# A nanobody against bacterial ribosomal protein uL24

The target was the bacterial large ribosomal subunit protein uL24.

Target sequence: MKIQKNDQIMVLAGKDKGKTGKVTAVYPAKDSVLVEGINVVKRHTKPSSKNPQGGILEIAKPIAASKVMVIDPTSGIPSRVSYTKTKDGKKERAFKPSRYAKVKKA

Starting nanobody, numbered sequentially: QVQLVETGGGLVQAGGSLRLSCAASGNTSNIRDRGWYRQAPGKQRELVAAIFSGGNISYADSVQGRFTISRDNAKNAVYLQMNSLTPEDTAVYFCNALEISLSEDLDATAYWGQGTQVTVSS

In silico complex, binder last:
Amino acid sequence: MKIQKNDQIMVLAGKDKGKTGKVTAVYPAKDSVLVEGINVVKRHTKPSSKNPQGGILEIAKPIAASKVMVIDPTSGIPSRVSYTKTKDGKKERAFKPSRYAKVKKA
Amino acid sequence: QVQLVETGGGLVQAGGSLRLSCAASGNTSNIRDRGWYRQAPGKQRELVAAIFSGGNISYADSVQGRFTISRDNAKNAVYLQMNSLTPEDTAVYFCNALEISLSEDLDATAYWGQGTQVTVSS
């Protein structure tokens, strides 16, 4: 999976299009990620021994990895992720600016 | 367009503190994220701290617990309080803003300040 925990991402599509956030969990088997503040739904809960107050909870649900783009931690722009091998033979992520990204100096 | 100006850099002894400020001007209505990056000599620029439009905050592991990012929306400013500084924190610090526009397509534009030098002596 190209996306890692603690990556910053931009949402490309859906109700959260254009929102950003930090990845809090990755689910490689489902090709999905959990992003703080993204894909939040409301759930009615009844009082129980584990949740005696009950009420309405806001729950973030996983979003498909294909619906997000990683923000390159070096350049600060939304970028495509690939893998390259270092001279030591290890894999590391490489970032290339996406078509969505522009960079301007103030 | 958005203009970003950093202030507050300087020379400080190890264990000391500095507070960086970043003022934004221009049309900031579509700015989603504000953040701080740093670049040490001979190294790539790295993210230090970010604050998202919803108020969520992210820190690099190396500064967690020592640095605090904050925002003053009335002044259109972002701050980085840096405590317990070490020589490894020596770098040029850049503030950053990410503009995301949905008007025709999804467009993301990064704006950068010119940078402020922070030097931590032992």

Every structure and binding outcome here was computed, and none was measured.

## CDR1, CDR2 and the surface around target Thr20

Under S58G, predicted binding was essentially unaffected. Ser58 in CDR2 had only grazed target Gln8 and Lys22, and glycine still grazed Lys22, so little seemed to depend on the side chain. Binder Ser53 and Asn56 picked up hydrogen bonds without a net benefit, and the parent sequence was kept.

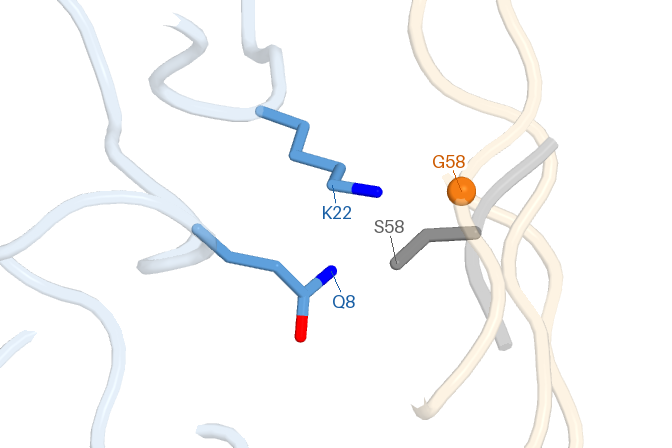
S58G near target Gln8 and Lys22, with the old side chain gray, the new one orange and target residues blue. In every panel, a dashed line is a polar contact in that particular model; the text goes by what most predictions agree on, which may be fewer bonds.

The S58T/I100L/L102F mutant was predicted to bind far more weakly than the parent sequence. In CDR3, Ile100 had packed against target Met10 and Gly18, and Leu102 against target Lys17. The mutant could not be placed reliably, leaving the three edits' contributions unresolved.

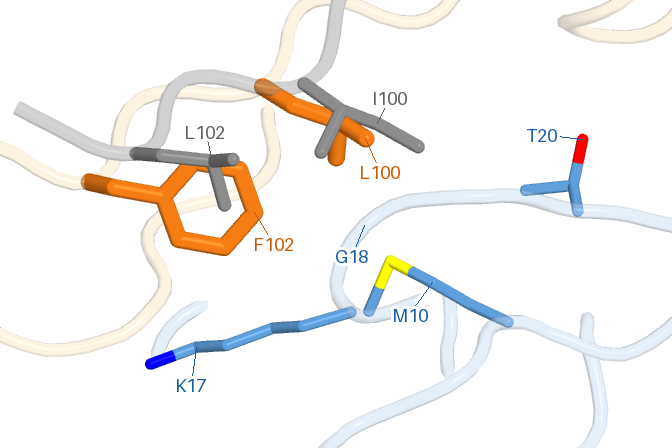
I100L and L102F beside target Met10, Lys17 and Gly18.

The computed result for N56K was a loss. Asn56 in CDR2 had rested against target Glu36, where lysine might seem a natural partner, but no convincing complex emerged. Extra positive charge may be unwelcome on such a lysine-rich target.

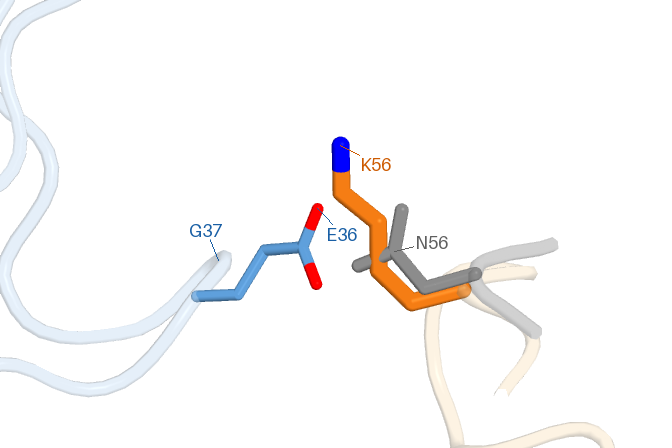
N56K beside target Glu36 and Gly37.

R32Y greatly weakened the predicted interaction. Arg32 in CDR1 had only brushed target Gly18, and tyrosine left the binding mode uncertain. That faint contact did not explain the loss, though a rigid ring may have fitted poorly there.

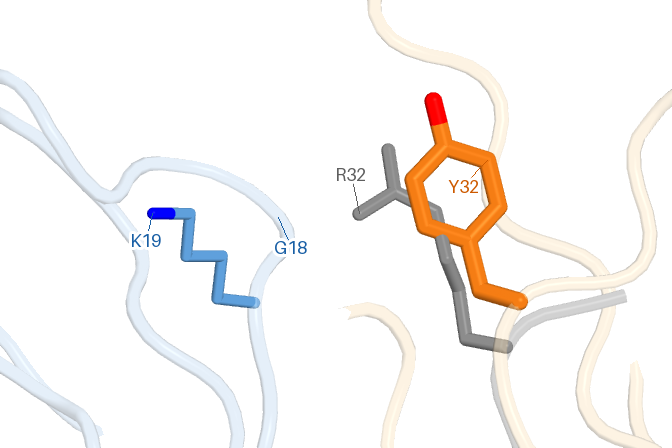
R32Y near target Gly18 and Lys19.

For predicted binding, D33Q was highly beneficial. Asp33 in CDR1 had packed against and hydrogen-bonded to target Thr20. The longer, neutral glutamine kept a bond to Thr20 and also reached target Gln8. Meanwhile, binder Ser53 gained hydrogen bonds to Thr20 and binder Leu98 met target Ile71, suggesting a better seating overall. This mutant became the parent sequence.

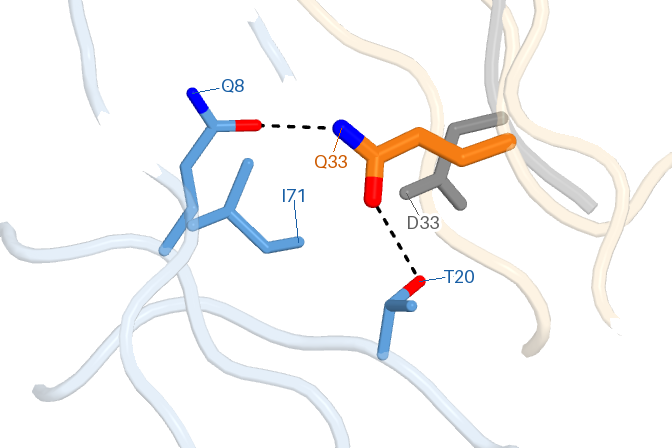
D33Q with target Gln8, Thr20 and Ile71.

## The patch at target Met10 and Leu12

With L106G/Y111F, modelled binding was far worse. Leu106 in CDR3 had covered target Met10, Leu12 and Lys17, whereas glycine scarcely reached Met10. Phe111 retained the tyrosine's contact with target Lys104 but not Ala106, and binder Trp112 let go of target Ser75. Uncovering the hydrophobic patch was the likelier cause, although the edits were not separated.

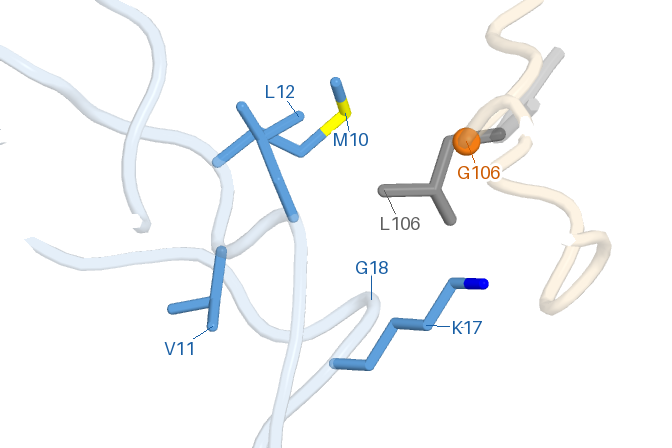
L106G over target Met10, Leu12 and Lys17.

Against the parent sequence, N56H/L106Y was expected to bind much more weakly. Rings replaced both the amide against target Glu36 and the leucine on the Met10 patch, and no dependable arrangement was found. Either could have been too bulky.

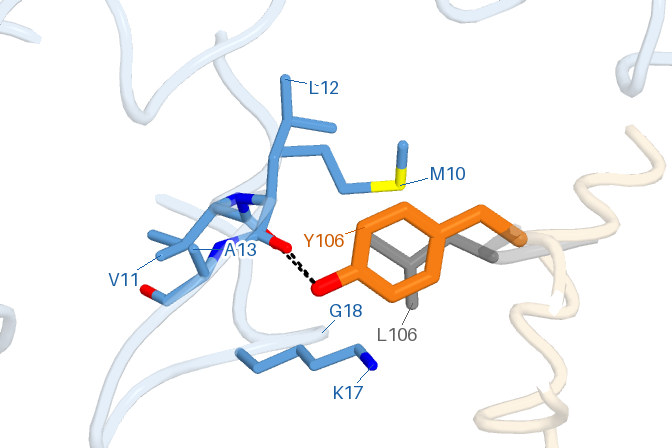
L106Y with target Met10, Leu12 and Lys17.

## CDR2 along the target strand

The prediction for S53G was a loss. Ser53 had packed against target Lys19 and hydrogen-bonded to Thr20 through both its hydroxyl and its backbone. Glycine kept no steady contact, perhaps because it both removed the hydroxyl and loosened the loop.

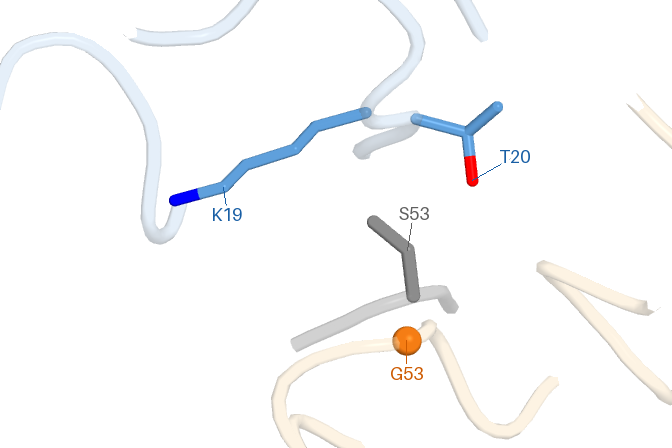
S53G beside target Lys19 and Thr20.

F52T weakened the modelled interaction. The Phe52 ring had lain across target Gln8, Thr20, Gly21 and Lys22, while threonine only skimmed Thr20, and the neighbouring Ser53 lost its hydrogen bonds. A glycine leaves a flat opening on a strand, which a broad ring probably covered better.

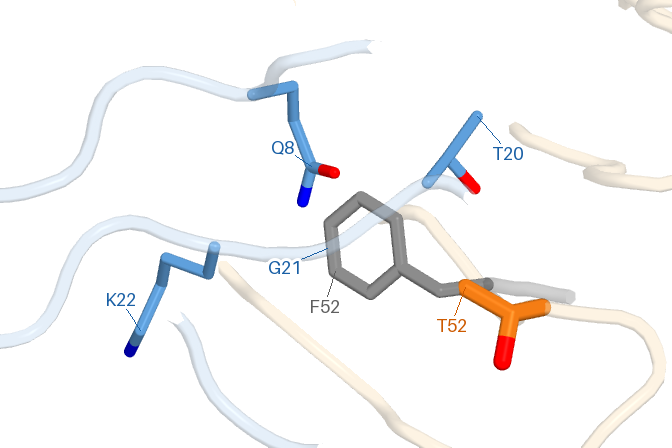
F52T against target Gln8, Thr20, Gly21 and Lys22.

## Around target Lys17 and Gly18

R32S/I100L/Y111S was strongly detrimental to predicted binding. It altered a marginal CDR1 contact, the isoleucine on target Met10 and Gly18, and the ring on target Lys104 and Ala106. With no trustworthy complex, this mutant alone could not show which mattered.

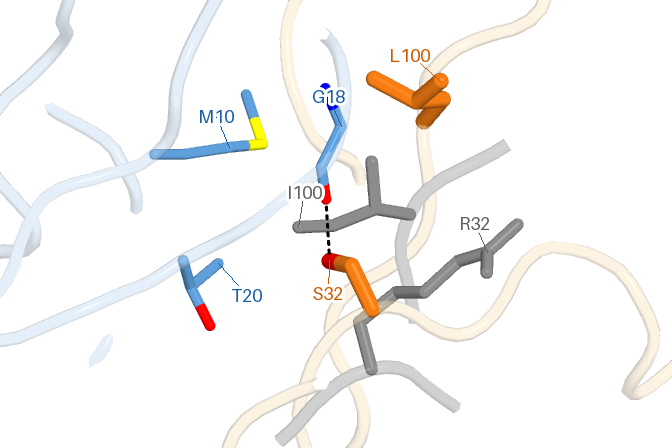
I100L and R32S near target Met10, Gly18 and Thr20.

Under I100L alone, computed binding was again far worse, and the nanobody found no settled position. Leucine is as large as isoleucine and similarly hydrophobic, so the fit against target Met10 and Gly18 probably depended on shape, particularly branching at the beta carbon. This edit could have accounted for both earlier losses that included it.

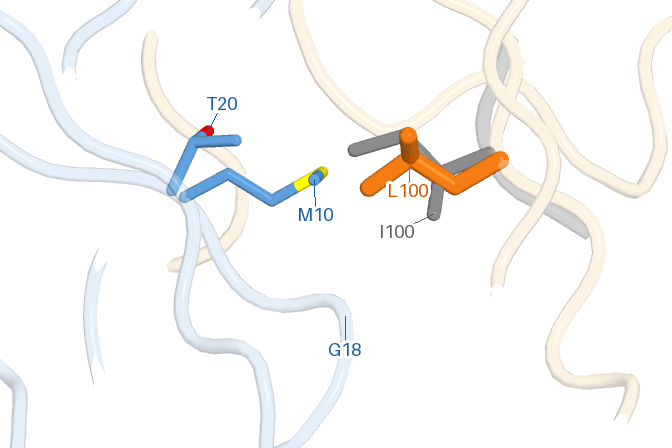
I100L against target Met10 and Gly18.

The L106I mutant and the parent sequence were predicted to bind about equally. Isoleucine covered target Met10, Leu12 and Lys17 as leucine had, although binder Asp105 slipped off target Tyr100. Here branching seemed to matter little provided the patch stayed covered. Leu106 was retained.

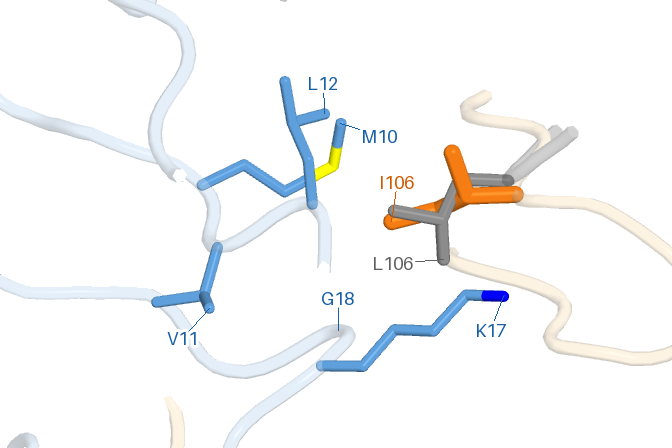
L106I on target Met10, Leu12 and Lys17.

The modelled result for R32Q/D107L was a gain. Gln32 packed against target Gly18, which arginine had only brushed. In CDR3, Leu107 leaned on target Lys102, where aspartate had merely skimmed Tyr100. Framework Arg45 gained a hydrogen bond to the backbone of target Thr74, while binder Ser53 lost its bonds to Thr20, so those were evidently dispensable in this setting. Both edits entered the parent sequence, their separate effects unknown.

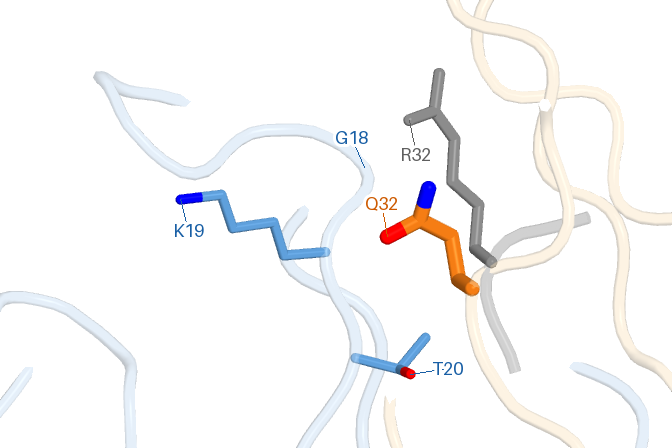
R32Q beside target Gly18, Lys19 and Thr20.

I100M/L106P sharply weakened the predicted interaction. Methionine kept the contacts with target Met10 and Gly18 and added Lys17, but proline left the Met10, Leu12 and Lys17 patch and only grazed target Tyr100. Binder Leu107 also came off target Lys102. The lost packing pointed toward the proline, without clearing the methionine.

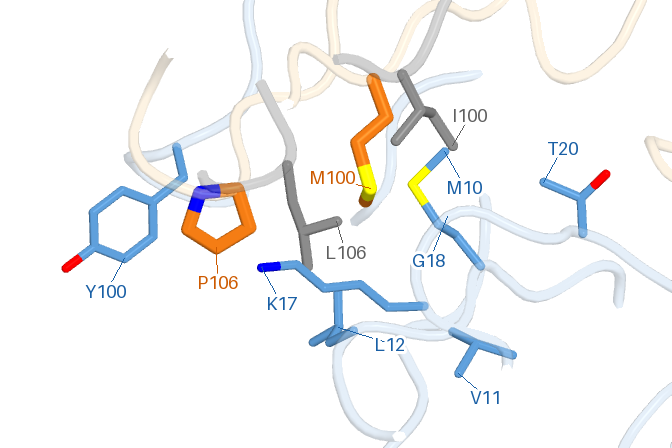
L106P and I100M with target Met10, Leu12, Lys17, Gly18 and Tyr100.

## CDR3 and the target's C-terminal stretch

For expected binding, F52Q/A108W/Y111Q was very damaging, and no credible complex formed. The edits removed the rings lying on target Gly21 and Lys104 and enlarged Ala108. That alanine had sat against target Pro78 while its backbone hydrogen-bonded to target Tyr100 and Lys102, an arrangement that probably left little room for tryptophan.

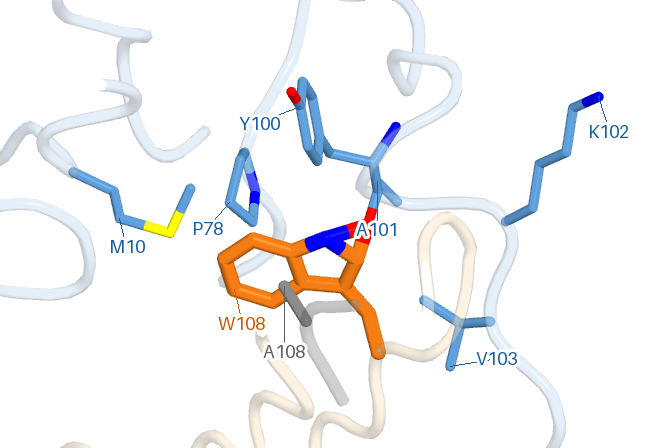
A108W near target Pro78, Tyr100 and Lys102.

With D105E/L106P/L107N, predicted binding was worse. Glu105 packed against and hydrogen-bonded to target Tyr100, which aspartate had hardly reached, and Asn107 contacted Tyr100 instead of target Lys102. This time proline stayed on target Met10, Leu12 and Lys17, though it lost Tyr100. That may be why the loss was milder than in the previous proline mutant, but the contacts did not identify its cause.

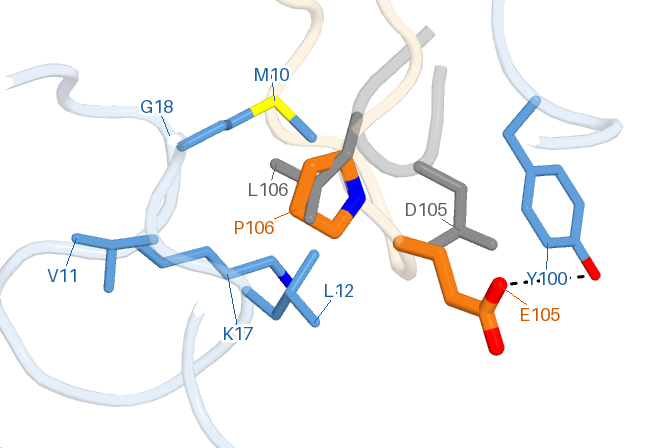
L106P and D105E with target Met10, Leu12, Lys17 and Tyr100.

Compared with the parent sequence, A50L/L107D/T109Y was predicted to bind more tightly. Leu50 in CDR2 packed against target Gln8, which alanine had scarcely reached. Tyr109 spread across target Lys102, Lys104 and Lys105, where threonine had met only Lys104, plausibly because a ring lies well against lysine's aliphatic stem. The restored Asp107 still packed on Lys102, so that contact did not require leucine. Although binder Ala110 lost its backbone bonds to the target, the mutant became the parent sequence, with no edit individually credited.

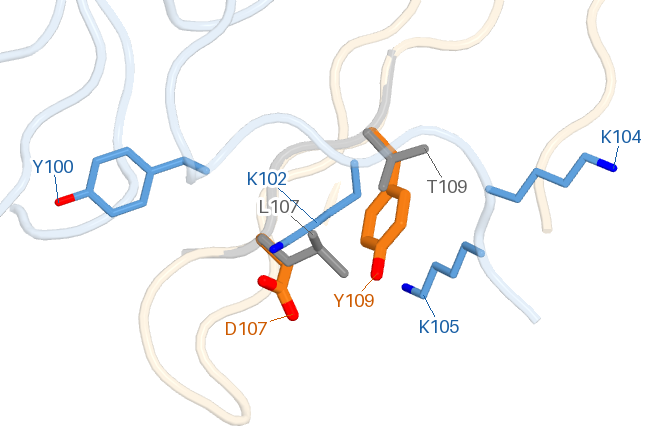
T109Y and L107D with target Tyr100, Lys102, Lys104 and Lys105.

The computed result for F52L/A108Y was a large loss. Leucine replaced the ring over target Thr20, Gly21 and Lys22, tyrosine replaced the small residue beside target Pro78, and the complex became uncertain. Crowding at binder position 108 was plausible, but both large residues tried there had come with the removal of Phe52.

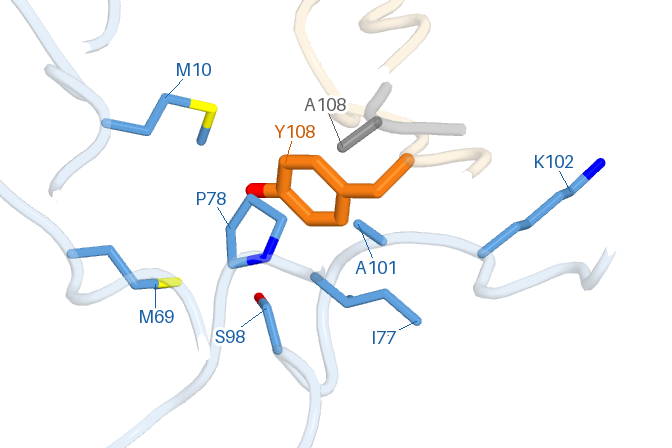
A108Y near target Met10, Pro78 and Lys102.

L106N severely weakened the predicted interaction. Leucine had packed on target Met10, Leu12, Lys17 and Tyr100, and with asparagine no reliable placement remained. The two are similar in size, so the likely problem was a polar amide on a hydrophobic surface.

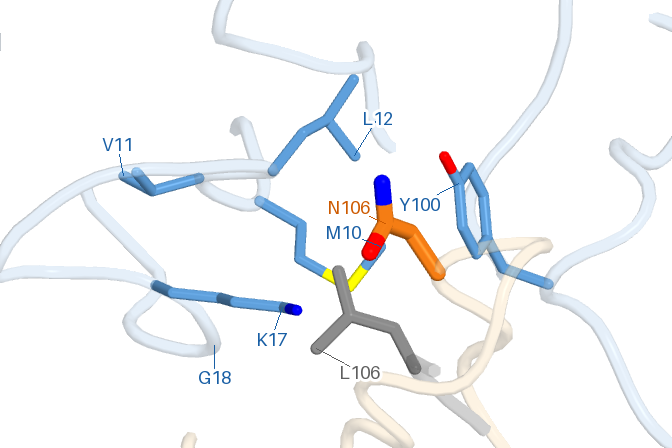
L106N laid onto the earlier design's pose, with target Met10, Leu12, Lys17 and Tyr100.

## The whole interface

The best design carried R32Q/D33Q/A50L/T109Y, with position 107 back to aspartate. It had a confidently modelled interface and was predicted to bind far better than the starting nanobody.

Final sequence: QVQLVETGGGLVQAGGSLRLSCAASGNTSNIQQRGWYRQAPGKQRELVALIFSGGNISYADSVQGRFTISRDNAKNAVYLQMNSLTPEDTAVYFCNALEISLSEDLDAYAYWGQGTQVTVSS

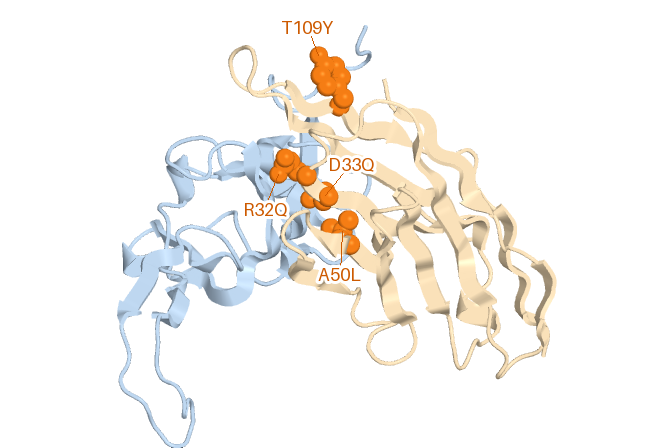
The final complex, with the target pale blue, the binder pale orange and side chains differing from the start as orange spheres.

The predictions favored aliphatic cover from CDR3 over target Met10, Leu12, Lys17 and Gly18, with isoleucine at binder position 100 and leucine or isoleucine at 106. Along the target surface from Gln8 to Thr20 and Lys22, they favored glutamine at binder position 33, the Phe52 ring and serine at 53, while Ser58 could give way to glycine.

Toward the target's C-terminus, the best model kept a small Ala108 with its backbone bonded to target Tyr100 and Lys102, and binder Asp105 formed salt bridges with target Lys17 and Arg99. Binder Gln32, Leu50 and Tyr109 were favored only as parts of combined edits.

The clearest things to avoid in the binder, by these predictions, were tyrosine at 32, threonine at 52, glycine at 53, lysine at 56, leucine at 100 and asparagine at 106. Glycine, proline or tyrosine at 106 and large rings at 108 were also suspect, though they were never tested alone.